A minibinder for a Rhodospirillales carrier domain

The binder covers a largely helical surface of a carrier domain-containing protein from Rhodospirillales. Isoleucine, valine and methionine side chains line the middle of this surface, with arginines and aspartates around its rim. All structures and outcomes here come from computer prediction, and no binding has been measured.

Target sequence: MNYEAVLAVVKEEMFDILDLPANTPFNPTDRFDEYGAISIDIVTIVSCCMRRLRVRVTRDALMEAGSIGELAEIFCAAQE

Starting binder, 83 residues: GVSLKEIFEMEFKDPEMKELFIEAGELIVEIVIDPDDIEAKKKLRELREQLEEYIKENGDTSEKEQKAEKNFIKRMEEILDDQ

Co-folded model of the target and the binder:
């Protein structure tokens, strides 16, 4: 999957888990907590994304993501 | 930028709880990659019981925290039953 498809998966899981209205403005430069996520939500979102994308990413690599978009970049790279 | 590490540390006041959720997330990935990893599933079942017990004992959590906990437990159950 390319970056845009990976980002769409991350967005879909985030919107579903956080129960966000479909028309919520989304910016990949944002953090999950700016959409109301707490740490438990973030673990859930990341785990569901890795399951759906079938990628395994180390904890250290995940900790380098400073935004939702950077997380999607890390997932996209892990597919290779 | 604010990393996932910084987010976890800012929002978790109980480091044992934080480690349990992170470990559970890592086990979920191991099970997705290798559905025949019986040991990972056993560990995830044990962690689910620990998390459920912790949540029950800390029942004064906010509605937002309760929803987040429920969502996580639901996903753990789906993964354990997805065989």
């Amino acid at each position: 999957m390319n970056y845009e498809a990976v980002l769409a998966v991350v967005k879909e899981e985030m919107f579903d888990i956080l129960d966000l209205p479909a028309n919520t403005p989304f910016n990949p430069t944002d953090r999950f907590d700016e959409y109301g996520a707490i740490s438990i939500d973030i673990v859930t979102i990341v785990s569901c994304c890795m399951r759906r994308l079938r990628v395994r990413v180390t904890r250290d690599a995940l900790m380098e993501a400073g935004s939702i978009g950077e997380l999607a970049e890390i997932f996209c790279a892990a597919q290779e | 930028g604010v990393s996932l590490k910084e987010i976890f540390e800012m929002e978790f006041k109980d480091p044992e709880m934080k480690e349990l959720f992170i470990e559970a997330g890592e086990l979920i990935v191991e099970i997705v990659i290798d559905p025949d990893d019986i040991e990972a599933k056993k560990k995830l079942r044990e962690l689910r019981e620990q998390l459920e017990e912790y949540i029950k004992e800390n029942g004064d959590t906010s509605e937002k925290e309760q929803k987040a906990e429920k969502n996580f437990i639901k996903r753990m159950e789906e993964i354990l039953d997805d065989q």

The binder meets the target mainly through its first, second and fourth helices. Each candidate is made from, and compared with, the template, meaning the best design so far. All mutations are in the binder.

1. What does Leu4Ile + Glu30Asp do to the starting design? The candidate scores about level with it, and the template stays. In the first helix, Leu4 makes a backbone hydrogen bond with target Ala65, whereas isoleucine rests against target Ala65 and Leu71. In the second helix, Glu30 forms a salt bridge with target Arg56 that the shorter aspartate does not keep here. These changes may be minor, or may offset each other.

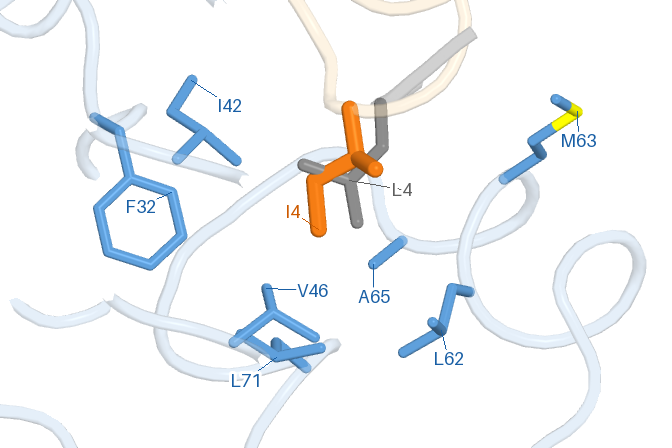
Leu4Ile near target Ile42, Leu62, Ala65 and Leu71, with the old side chain gray, the new one orange and target residues blue. Throughout, dashed lines are the polar contacts of just the one model drawn; the discussion ignores those that don't recur across predictions.

2. How does Lys5Val + Ile22Leu compare? Predicted affinity is essentially unchanged, and neither mutation is kept. Valine at position 5 lies against target Met63, as lysine did, and leucine at 22 takes over the isoleucine's contact with target Arg59. Both contacts can be made through hydrocarbon alone, which may explain why the lysine's charge is not missed.

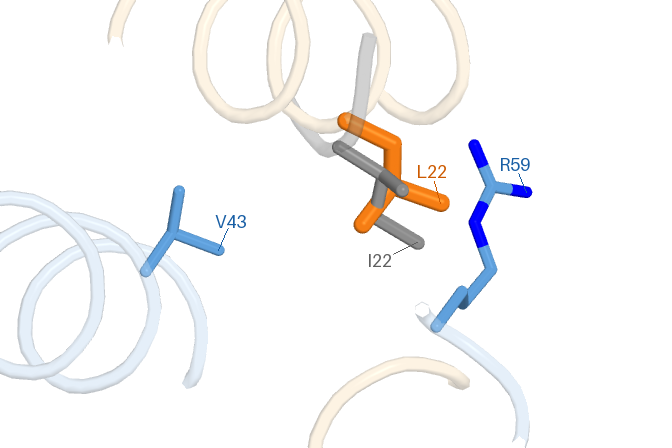
Ile22Leu with target Val43 and Arg59.

3. What happens with Val29Tyr + Phe72Gln? This candidate scores below the template and is dropped. In the template, Val29 of the second helix sits against target Met50 and Arg56, while Phe72 of the fourth covers target Val43 and Thr44. The mutant cannot be placed reliably, so its contacts are unknown. Tyrosine may crowd its site, or polar glutamine may be a poor cover for a hydrophobic patch.

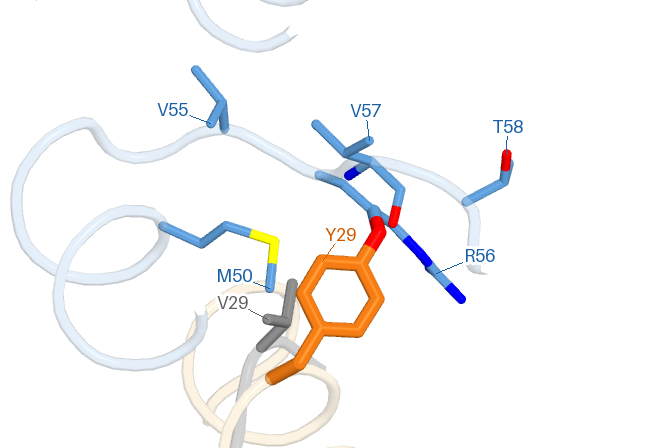
Val29Tyr beside target Met50, Arg56 and Val57.

4. Where does Val2Ile + Phe8Leu + Glu11Ile + Asp82Gly leave the design? Predicted affinity decreases sharply, and the template stands. No dependable complex emerges, but the original residues show what is at stake. Val2 touches target Arg31, Phe8 lies over target Ser39, Ile42 and Val43, Glu11 hydrogen-bonds to the backbone of target Ser39, and Asp82 pairs with target Arg51. Leucine offers less surface than phenylalanine, and isoleucine has no side-chain hydrogen bond to give. Either could matter, though neither is tested alone.

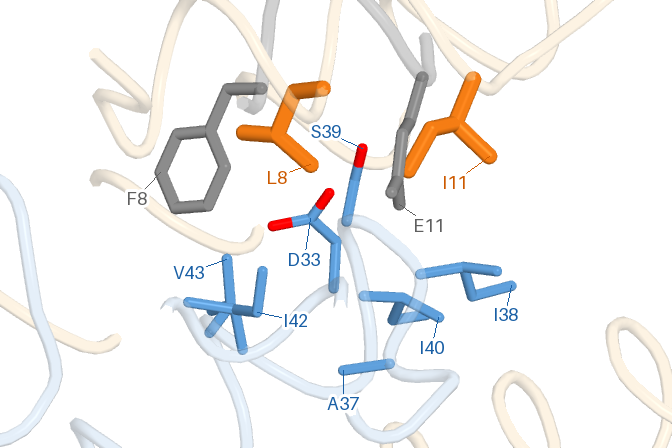
Phe8Leu and Glu11Ile among target Ile38, Ser39, Ile42 and Val43.

5. What comes of Ile33Arg + Asn71Val? The candidate scores much like the template and is not adopted. At the end of the second helix, arginine keeps the isoleucine's contact with target Arg56 but brings two positive charges close. In the fourth helix, valine replaces a hydrogen bond to the backbone of target Ile17 with a nonpolar contact. Binder Arg75 also gains contact with target Ile17 and a salt bridge to target Glu13, which may compensate for any repulsion.

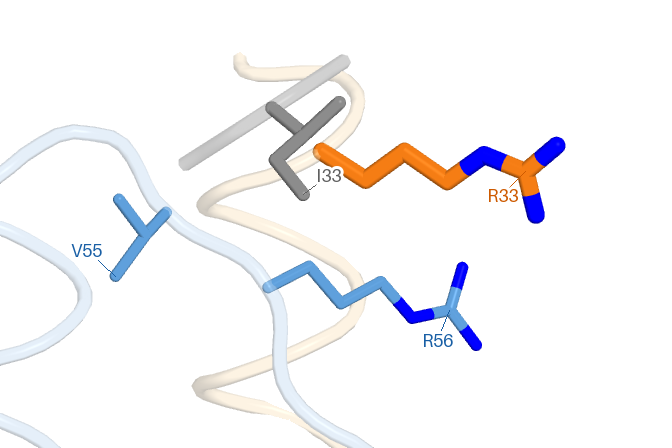
Ile33Arg next to target Val55 and Arg56.

6. What is the effect of Val2Thr alone? There is no appreciable change in predicted affinity, so valine stays. Threonine, similar in shape, keeps the contact with target Arg31 and adds a hydrogen bond to it through the binder's backbone. At the tip of the chain, such a bond probably gains little over bonding to water.

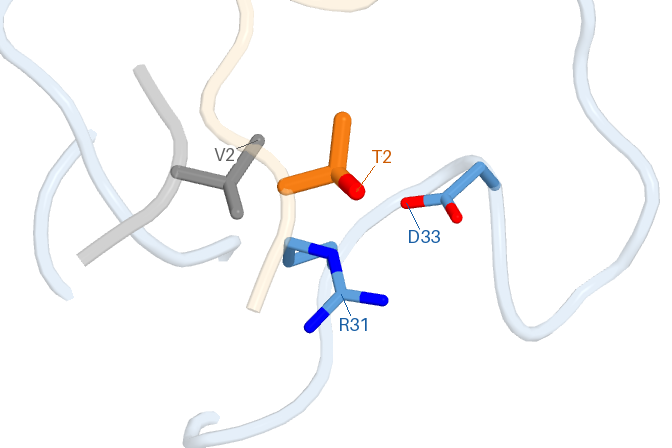
Val2Thr with target Arg31 and Asp33.

7. How does Lys64Leu + Asn71Ser fare? It scores far below the template and is discarded. Both mutations lie in the fourth helix, where Lys64 touches target Ile38 and hydrogen-bonds to the backbone of target Gly36, and Asn71 bonds to the backbone of target Ile17. The mutant's position on the target is uncertain. Since candidate 5 tolerates losing the asparagine, suspicion leans toward Lys64Leu, although serine may behave differently from valine.

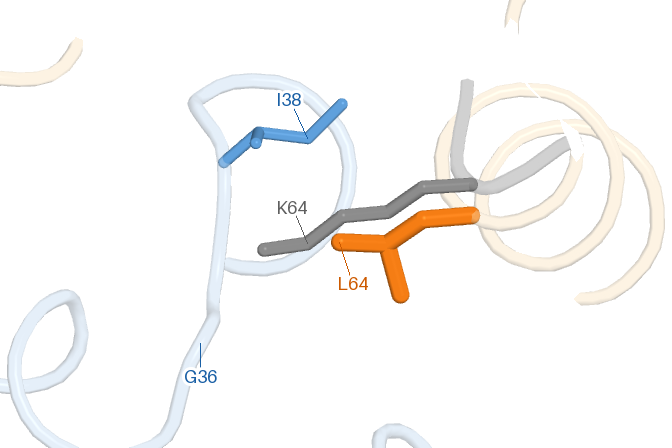
Lys64Leu beside target Gly36 and Ile38.

8. What follows from Glu19Asp + Val32Trp + Ala68Tyr + Phe72Gln? A large decrease in predicted affinity follows, and none is kept. In the template, Glu19 pairs with target Arg59, Val32 meets target Arg51, Ala68 nestles against target Ile38 and Ile40, and Phe72 covers target Val43 and Thr44. No trustworthy arrangement is found for the mutant. Large rings at 32 and 68 could hold the surfaces apart. Phe72Gln also appears in candidate 3, which makes it suspect without proving it responsible.

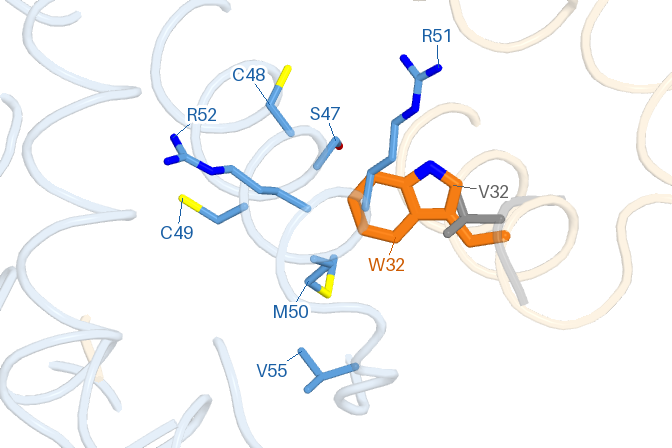
Val32Trp, laid onto the earlier design's pose, near target Ser47, Met50 and Arg51.

9. What does Gly25Met do? The candidate scores above the template and replaces it. Gly25, midway along the second helix, only grazes target Ser47. Methionine reaches into a hydrophobic pocket formed by target Val43, Val46, Met50 and Leu62. The gain belongs to this single mutation, most likely because a flexible nonpolar chain fills space that glycine leaves empty.

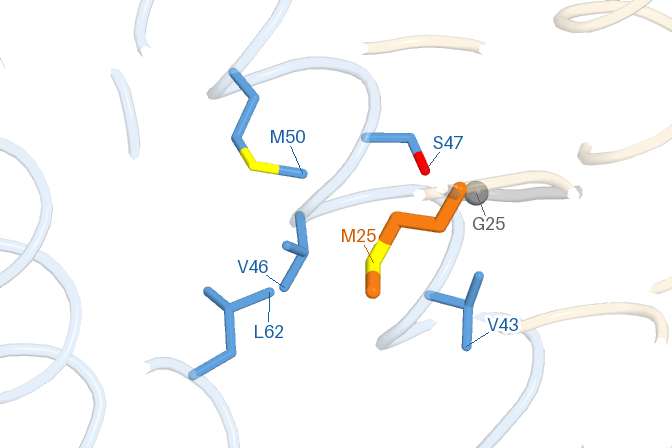
Gly25Met among target Val43, Val46, Ser47, Met50 and Leu62.

10. Does the neighboring mutation Glu26Thr make a difference? Predicted affinity holds roughly steady, and glutamate is retained. Glu26 leans on target Arg59, while the shorter threonine finds no lasting partner. That contact seems to contribute little in this template, perhaps because binder Glu19 and Ile22 also engage the arginine.

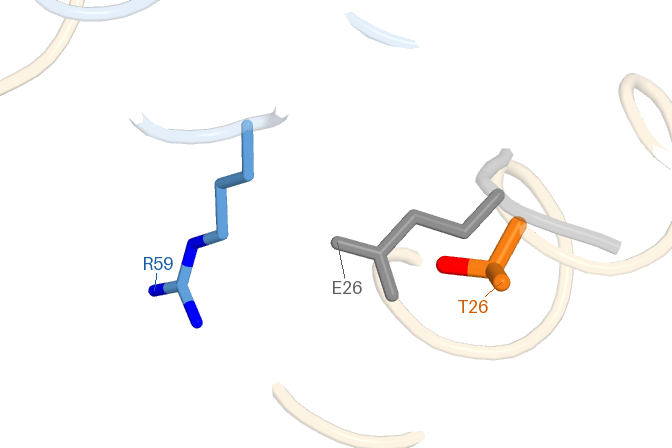
Glu26Thr beside target Arg59.

11. How does Ile22Glu + Met25Tyr + Arg75Trp + Ile79Glu turn out? Predicted affinity decreases, leaving the template in place. The new glutamates at 22 and 79 add salt bridges to target Arg59 and Arg51, which the isoleucines merely touch. Tyr25 hydrogen-bonds to the backbone of target Val57 but loses the methionine's contact with target Val43. Trp75 spreads over target Ser47, Cys48 and Arg51, giving up the arginine's salt bridge to target Asp16. Binder Leu4 and Asp82 lose contacts too. The new polar bonds apparently do not repay the losses, though no single cause is isolated.

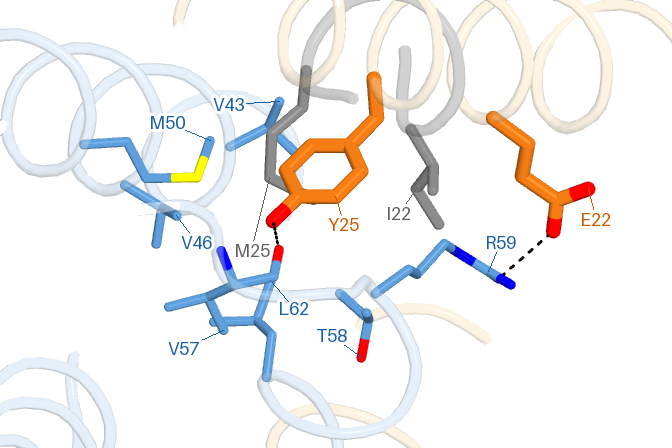
Met25Tyr and Ile22Glu with target Val43, Val46, Met50, Val57, Arg59 and Leu62.

12. What about Ser3Thr, just before the first helix? Predicted affinity increases, and this becomes the template. Serine only brushes the target around Met63, Ala65 and Gly66, whereas threonine, with its extra methyl group, settles against target Glu64. Elsewhere, binder Glu78 replaces Asp82 as the partner of target Arg51, and binder Val2 and Ile28 lose contacts. The benefit may therefore involve a small shift of the whole binder.

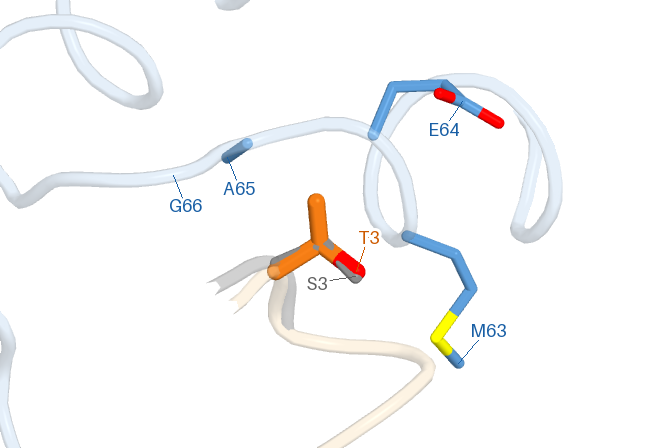
Ser3Thr near target Met63, Glu64, Ala65 and Gly66.

13. Where does Val2Met + Ile22Leu + Ile33Leu + Gln50Gly stand? It scores above the template, and all four mutations go forward. Position 2 hardly meets the target before or after, and position 50, in the third helix, makes no stable contact. Leu22 keeps the isoleucine's contacts with target Arg59 and Met63. Leu33 adds target Arg54 to the existing contact with Arg56. Leucine also suits helices better than isoleucine does, but the contacts explain little of this gain.

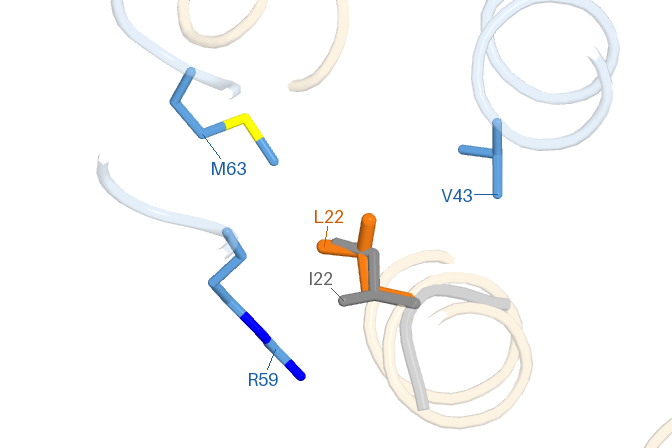
Ile22Leu with target Val43, Arg59 and Met63.

14. What results from Val29Gly + Glu30Asp? Predicted affinity increases, and the pair enters the template. Glycine gives up most of the valine's contact with target Met50 and Arg56. Asp30 keeps the salt bridge to target Arg56 and lies against it, unlike in candidate 1. Binder Leu4 and Phe8 now reach target Leu62, Met25 trades target Ser47 and Met50 for Arg59, and Val32 loses a backbone hydrogen bond to target Arg54. Removing the valine may let the helix settle differently, bringing the short aspartate within range.

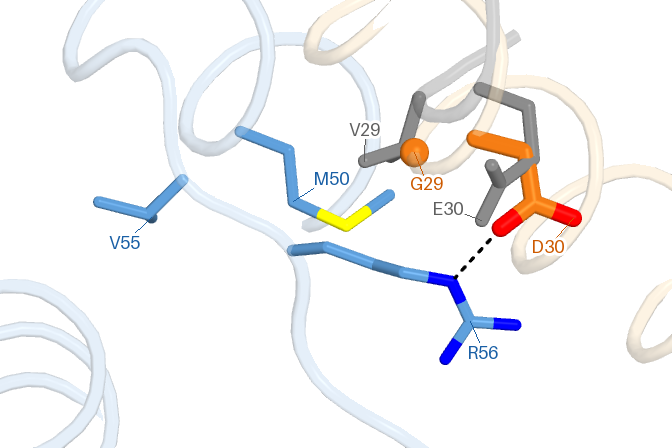
Val29Gly and Glu30Asp beside target Met50, Val55 and Arg56.

15. How does Phe21Met + Glu26Tyr + Asn71Tyr + Arg75Phe perform? The candidate scores below the template and is set aside. Met21 adds target Val43 to the phenylalanine's contact with Ile40, and Tyr71 gains a hydrogen bond to target Asp16. However, Tyr26 loses the salt bridge and hydrogen bond that Glu26 by now makes with target Arg59, and binder Glu19 also disengages from it. Phe75 lies over target Ser47, Cys48 and Arg51 but cannot pair with Asp16. As in candidate 11, lost charge pairing is a plausible cost.

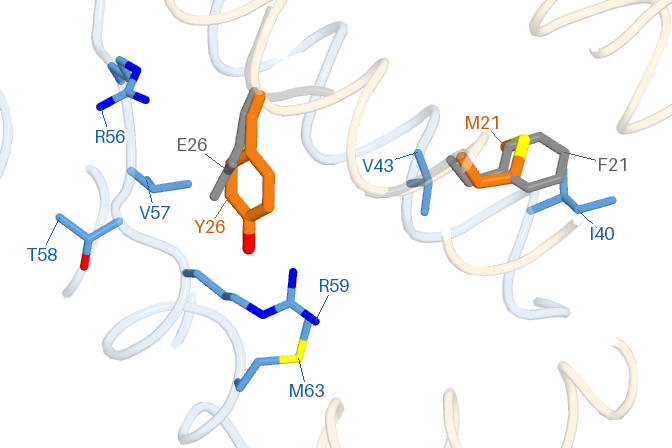
Glu26Tyr and Phe21Met near target Ile40, Val43 and Arg59.

16. What does Lys5Gly + Ile7Gln bring to the first helix? The candidate scores above the template, and both mutations are kept. Glycine loses the lysine's side-chain contact with target Met63 but preserves the backbone hydrogen bond to it. Ile7 by now only skims target Asp33, Ser39 and Ile42, whereas glutamine hydrogen-bonds to the backbone of target Ala37. That bond is a likely contributor, although the mutations are not separated.

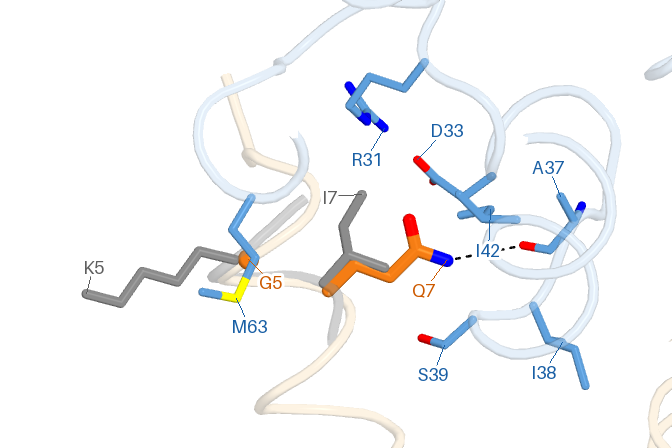
Ile7Gln and Lys5Gly with target Asp33, Ala37, Ser39, Ile42 and Met63.

Candidate 16 is the best design overall and scores far above the start, with a confidently predicted interface. It carries Val2Met + Ser3Thr + Lys5Gly + Ile7Gln + Ile22Leu + Gly25Met + Val29Gly + Glu30Asp + Ile33Leu + Gln50Gly.

Final sequence: GMTLGEQFEMEFKDPEMKELFLEAMELIGDIVLDPDDIEAKKKLRELREGLEEYIKENGDTSEKEQKAEKNFIKRMEEILDDQ

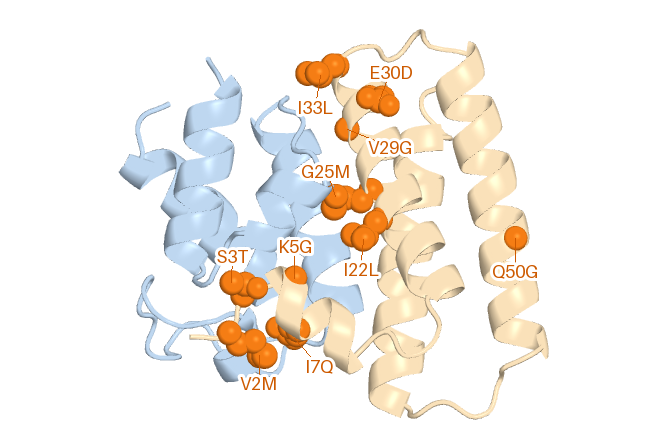
The final complex, with the target pale blue, the binder pale orange and side chains that differ from the start as orange spheres.

What, then, does this target want from a binder? The predictions favor nonpolar cover for its middle. The clearest case is methionine at binder position 25, against target Val43, Val46 and Leu62. Binder Leu4, Phe8, Phe12, Phe21 and Phe72 complete the cover, with a small alanine at 68.

Around the rim, they favor complementary charges: binder Glu19 and Glu26 for target Arg59, Asp30 for target Arg56, Glu78 for target Arg51, Lys67 for target Asp19 and Arg75 for target Asp16. Binder Gln7, Glu11 and Lys64 supply hydrogen bonds to the target backbone from Gly36 to Ser39. Threonine helps at binder position 3, and glycine at 29 works alongside Asp30.

The predictions argue against bulky rings at binder positions 29, 32, 68 and 75, glutamine at 72, and nonpolar replacements at 11 and 64. These warnings all come from combined mutations, so each is tentative.